A minibinder for an Arthrobacter Hpt domain-containing protein

The starting design is an 81-residue minibinder that lays two helices against an Hpt domain-containing protein from Arthrobacter, covering a helical face and loop residues near the target's N-terminus.

Target: MQQPILDRAAFSRLVTNLGSFERAASAVSDFTFRLDERILLIEHTVDGSDDHAWRSAVQGLRTAAATAGAGRIAATAAMLLEPGARDAHTARGLIDQLRSDGRVFTLAHSALREELAFASELTSRRRP

Starting design: MDFKAIMMELFMERMRNMPNLDPEAKKLMFKFLWKFADSEDYEEFEKAFKEFMKEFKKIAKKHGLDGDFDFDFEEEEEEED

In silico complex, binder last:
């Protein structure tokens, strides 16, 4: 299950659904801006007694990540919802993976924007 | 696993700070940036980086072989000042 860090098909759907590249990029930026808070919530609920809070936090991340095109993060969140994944050792490993993949995704989204700007510059490059 | 994010950030900064970078070379750097991002462990990342270096050398040679353009990451332990 080798999900890409950034699911281009999901991002393309987001562009279509929101009507523009810039609106899709803004939605992804909102996701990345809130990512640390979502991971902290998961981390804080893992040791608590409220299983509903834990599952709600993880499901919220999974859904937001899938929408934003963060396929690997969404897959890791899905693993956190599996029976037994709340085990402290297992959950810690997956939460660490979320943090690392979150940084990589943020950079990958920035790189996507730069790559598209570069491609656009090449196709419209004409001297005045 | 912060190695990947750190290395990607350095790679992107290097790309941004290379004025007049040949378009073919820039396309190659984006291609491998995606391979770095999708790597699952250090071994995959290292393999992709070594492939990048080989391909980058070919492009440099093809466009005039101006001498030794180096990405000196591996052998020096304190090249980042």

All structures here, and the effects of every change, are computed rather than measured. Each variant is built on and compared with the template, the best design so far, initially the starting design.

The binder's Asp2 forms a salt bridge with the target's Arg103, and its Glu9 rests against the target's Leu107. Do D2Q and E9V together weaken or strengthen the predicted grip? They weaken it greatly, leaving no reliable pose. Neutral glutamine cannot form that salt bridge, and valine favors helices less than glutamate, so either could be responsible.

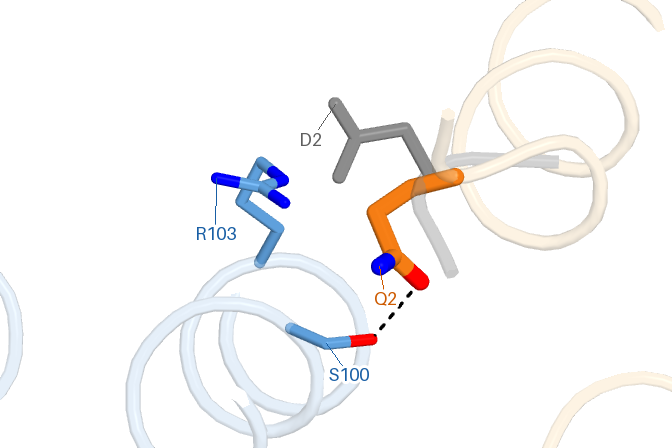
D2Q near the target's Ser100 and Arg103, with the old side chain gray, the new one orange and target residues blue. Throughout, dashed lines are the polar contacts of just the one model drawn; a bond that most other predictions lack is treated as absent in the text.

The binder's Phe30 lies across the target's Glu114, Glu115 and Phe118. Does F30H make the modelled binder stickier? No, far less sticky, and its placement becomes uncertain. Histidine's smaller, more polar ring probably covers Phe118 and the glutamates' carbon stems poorly.

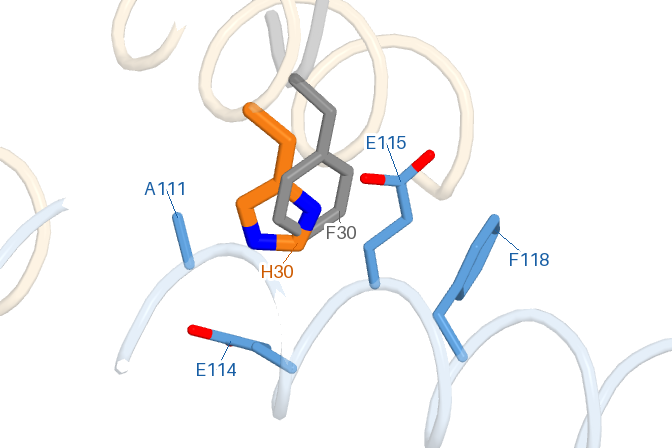
F30H beside the target's Ala111, Glu114, Glu115 and Phe118.

The binder's Asp38 touches the target's Pro4 and hydrogen-bonds to the backbone of Ile5, while its own backbone bonds to the target's Arg72. Is predicted binding diminished in the D38F variant? Yes, sharply, with no dependable arrangement. Phenylalanine's side chain cannot hydrogen-bond, which likely leaves the target's loop without a polar partner.

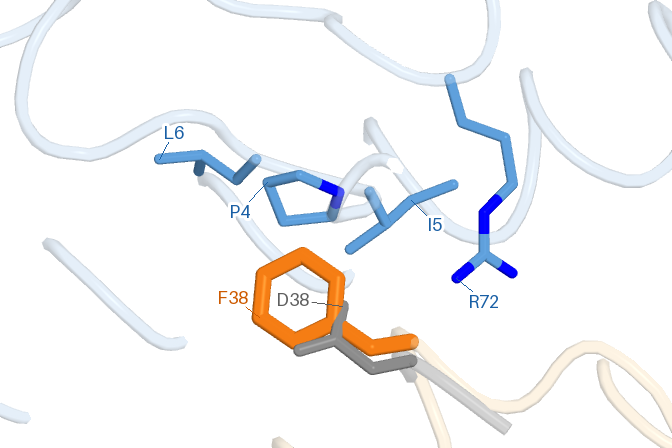
D38F laid onto the template's pose, by the target's Pro4, Ile5, Leu6 and Arg72.

The binder's Lys26 leans on the target's Phe118. Does K26E loosen or tighten the computed grip? It loosens it severely, and no convincing pose emerges. Lysine may suit this spot by laying a long, flexible, positively tipped chain along the ring, whereas glutamate is shorter and negative.

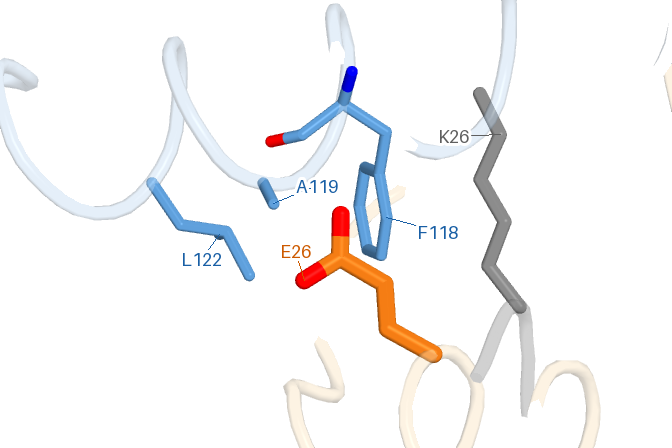
K26E laid onto the template's pose, near the target's Phe118, Ala119 and Leu122.

The binder's Met15 only grazes the target's Glu114. Is the binder predicted to be stickier with M15W? No, much less sticky. Tryptophan grazes Glu114 just as methionine does, so the contacts do not explain the loss.

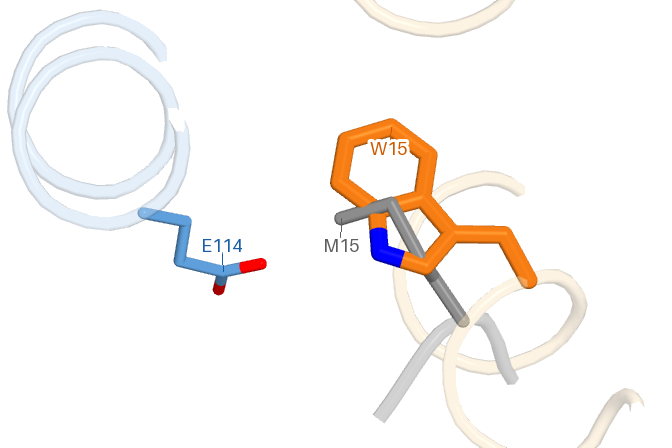
M15W beside the target's Glu114.

The binder's Phe30 covers the target's Glu114, Glu115 and Phe118, while its Asp38 holds the loop at Pro4 and Ile5. Is computed binding diminished with F30K and D38I? Yes, greatly, and the pose is unresolved. Lysine might seem to suit the glutamates, but it removes a hydrophobic ring, and isoleucine removes a hydrogen-bonding group. Their effects cannot be separated.

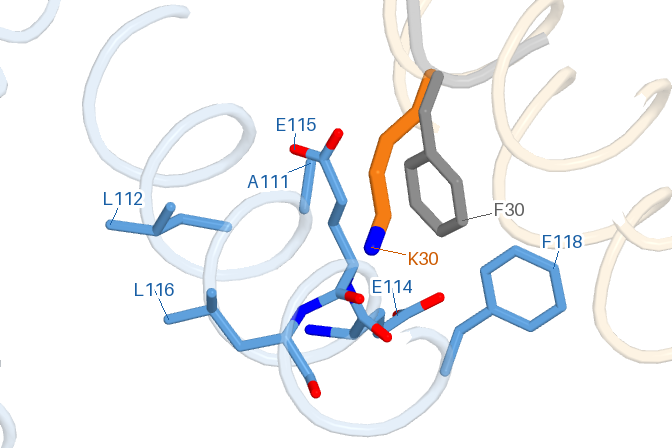
F30K laid onto the template's pose, near the target's Glu114, Glu115 and Phe118.

The binder's Arg16 forms a salt bridge with the target's Glu114, and its Asp38 bonds to the target's Ile5 backbone. Do R16M and D38V weaken or strengthen the expected grip? They weaken it drastically, with no trustworthy placement. Both exchange a charged group for a nonpolar one, so either lost interaction could matter.

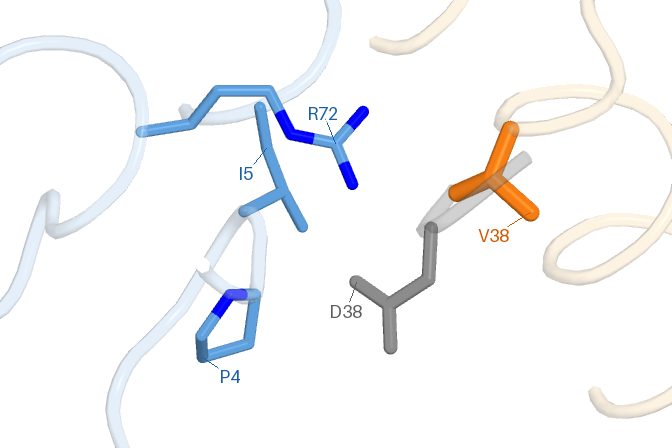
D38V laid onto the template's pose, by the target's Pro4, Ile5 and Arg72.

The binder's Glu40, in a loop, touches the target's Gln2. Does E40D make the modelled binder stickier? No, about equally sticky. The shorter aspartate trades that contact for a salt bridge with the target's Arg72, apparently an even exchange. The template keeps Glu40.

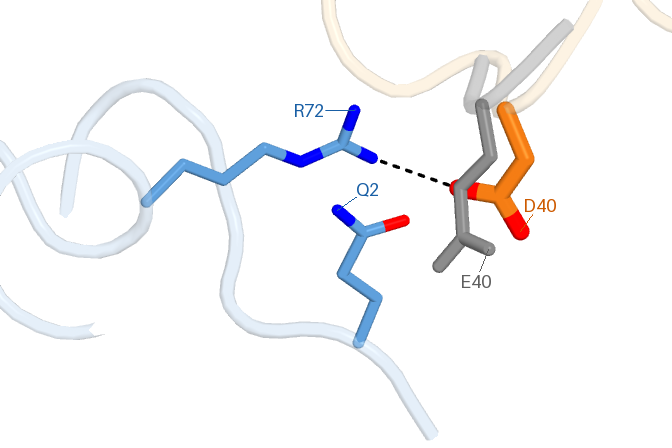
E40D with the target's Gln2 and Arg72.

The binder's Lys26 rests along the target's Phe118. Is predicted binding diminished in the K26F variant? Yes, heavily, with no settled pose. Two aromatic rings can pair well, but with glutamate also faring badly, this position seems to need lysine's charge or flexible reach.

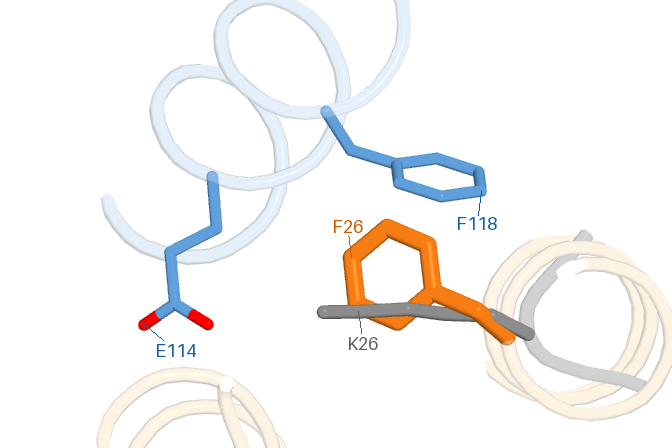
K26F laid onto the template's pose, near the target's Glu114 and Phe118.

The binder's Met12 nestles against the target's Leu107, Ser110 and Ala111. Does M12V weaken or strengthen the computed grip? It weakens it greatly, leaving the binder's position in doubt. Short, branched valine probably cannot span the patch that methionine covers.

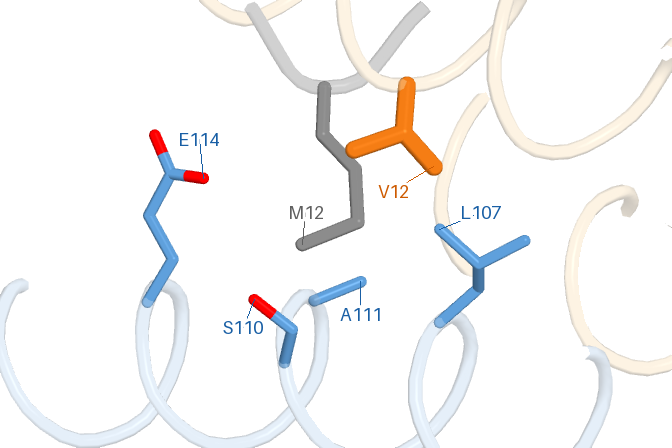
M12V by the target's Leu107, Ser110, Ala111 and Glu114.

The binder's Trp34 sits among the target's Leu6, Arg8, Ala108 and Leu112 and hydrogen-bonds to Glu115. Does W34F make the binder stickier in the prediction? Yes, stickier, and this variant becomes the template. Phenylalanine gives up Leu6 and the hydrogen bond, keeps the other contacts and adds Ala111. Elsewhere, the binder's Met8 reaches the target's Ala108 and its Glu40 pairs with Arg72, while its Leu33 eases off Ala111. A smaller aromatic ring may sit more comfortably against this helix.

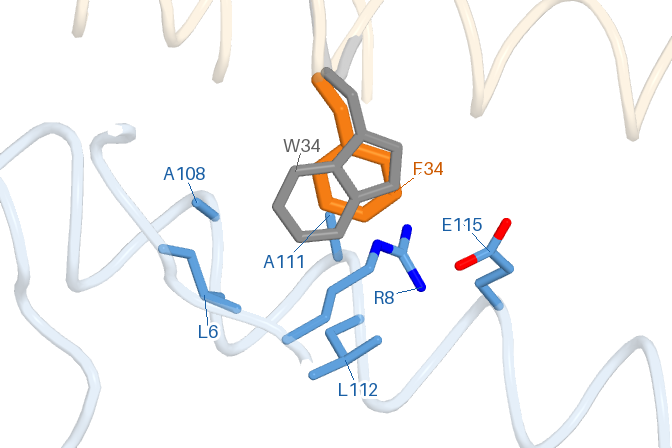
W34F among the target's Leu6, Arg8, Ala108, Ala111, Leu112 and Glu115.

The binder's Phe34 now contacts the target's Arg8, Ala108, Ala111 and Leu112, and its Ala37 brushes Ile5, Arg72 and Val104. Is expected binding diminished with F34D and A37Q? Yes, severely, and no credible pose remains. Aspartate puts a charge on a mostly nonpolar patch, and glutamine may crowd its neighbors; either could account for the drop.

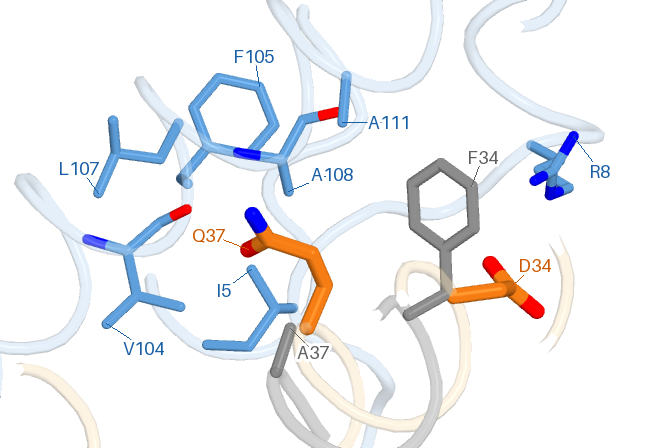
F34D and A37Q laid onto the template's pose, near the target's Ile5, Arg8, Val104, Ala108 and Ala111.

In this template, the binder's Asp2 touches and hydrogen-bonds to the target's Ser100, while its Phe34 covers the patch around Ala108 and Leu112. Do D2P and F34A weaken or strengthen the predicted grip? They weaken it greatly, with no clear placement. Proline lacks aspartate's polar group and alanine probably leaves a gap, but neither change is tested alone.

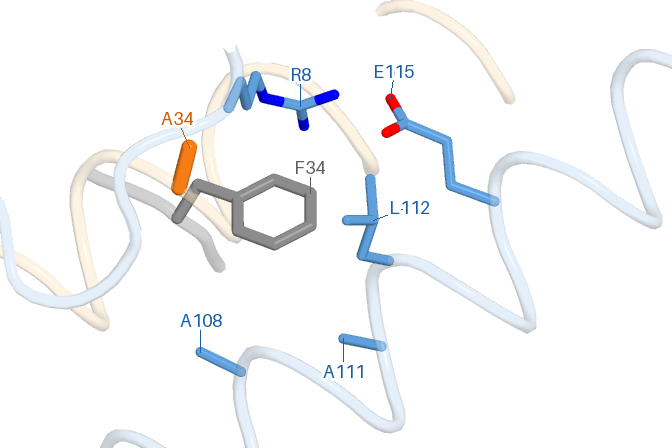
F34A laid onto the template's pose, by the target's Arg8, Ala108, Ala111, Leu112 and Glu115.

The binder's Met1 skims the target's Arg103, and its Glu40 touches Gln2 and forms a salt bridge with Arg72. Do M1E and E40Y make the modelled binder stickier? No, about equally sticky, so the template stays. Glu1 only skims the target's Ser100 and Arg103, and the binder's Asp2 regains its bridge to Arg103. Tyr40 lies against Gln2 and Arg72, hydrogen-bonding to Arg72 and the target's Gln3 backbone, which perhaps offsets Glu40's lost salt bridge.

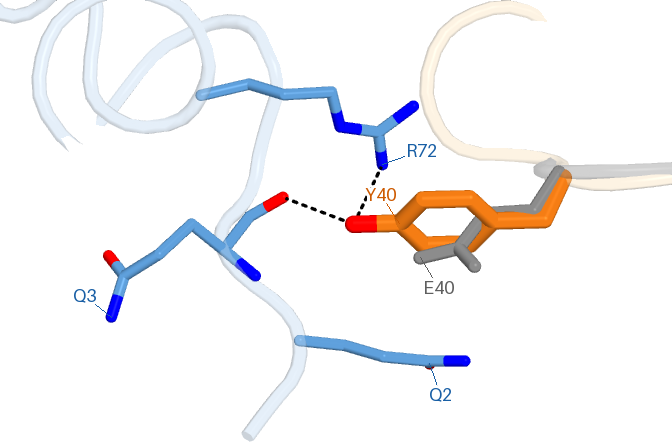
E40Y with the target's Gln2, Gln3 and Arg72.

The binder's Leu33 hardly reaches the target's Ala111, while its Phe34 meets Arg8, Ala108, Ala111 and Leu112. Is computed binding diminished with L33I and F34Y? No; it is enhanced, and both changes enter the template. Ile33 settles against Ala111. Tyr34 leaves Arg8 and Ala108 to lie on Ala111, Leu112 and Glu115, hydrogen-bonding to Glu115 and the backbone of Ala111 and Leu112. The binder's Ala37 closes on the target's Ile5 and its Asp2 shifts from Ser100 to Arg103, while its Met8 and Pro23 lose Ala108 and Leu122, respectively. Tyrosine's hydroxyl and isoleucine's closer fit may each contribute.

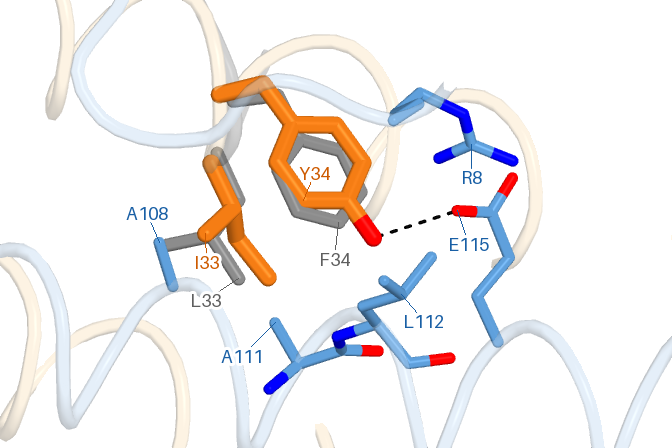
F34Y and L33I beside the target's Arg8, Ala108, Ala111, Leu112 and Glu115.

The binder's Ala37 now sits against the target's Ile5. Does A37F weaken or strengthen the expected grip? It weakens it sharply, and the pose becomes unreliable. There is probably too little room for a large side chain, consistent with the earlier variant carrying glutamine here.

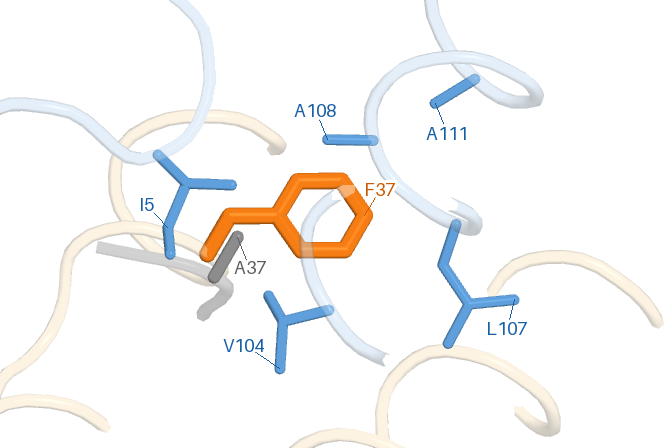
A37F laid onto the template's pose, near the target's Ile5, Val104, Leu107, Ala108 and Ala111.

The best design overall carries L33I and W34Y relative to the start. It is predicted to bind far better than the starting design, with a confidently modelled interface.

Final design: MDFKAIMMELFMERMRNMPNLDPEAKKLMFKFIYKFADSEDYEEFEKAFKEFMKEFKKIAKKHGLDGDFDFDFEEEEEEED

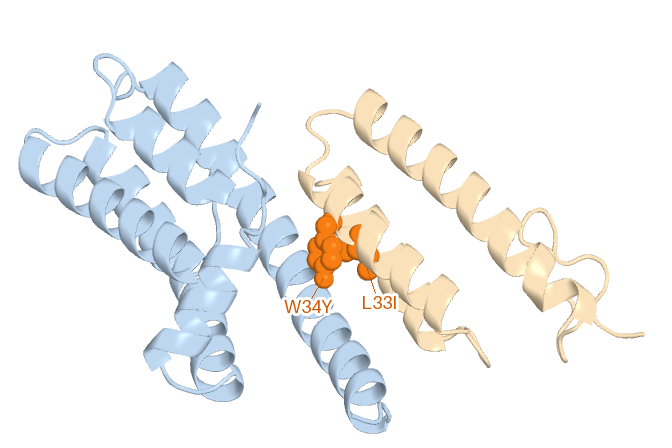
The final complex, with the target pale blue, the binder pale orange and the side chains that differ from the start as orange spheres.

The predictions favor a binder that covers the target's helical face from Val104 to Phe118 with well-fitted hydrophobic groups: methionines at binder positions 8 and 12 over Leu107, phenylalanine at 30 against Phe118, and a single aromatic ring at 34 by Ala111 and Leu112. The preferred pairing is Tyr34, hydrogen-bonded to the target, with Ile33.

Around this core, they favor keeping the binder's Lys26 along the target's Phe118, Asp38 bonded to its N-terminal loop, and a small residue at 37. The salt bridges from the binder's Asp2 and Arg16 to the target's Arg103 and Glu114 look worth retaining, though neither is tested alone. Binder position 40 accepts glutamate, aspartate or, alongside M1E, tyrosine. The predictions argue against shortening Met12, making Phe30 polar, replacing Lys26 with an acid or a ring, making Asp38 hydrophobic, and putting large aromatic side chains at 15 or 37.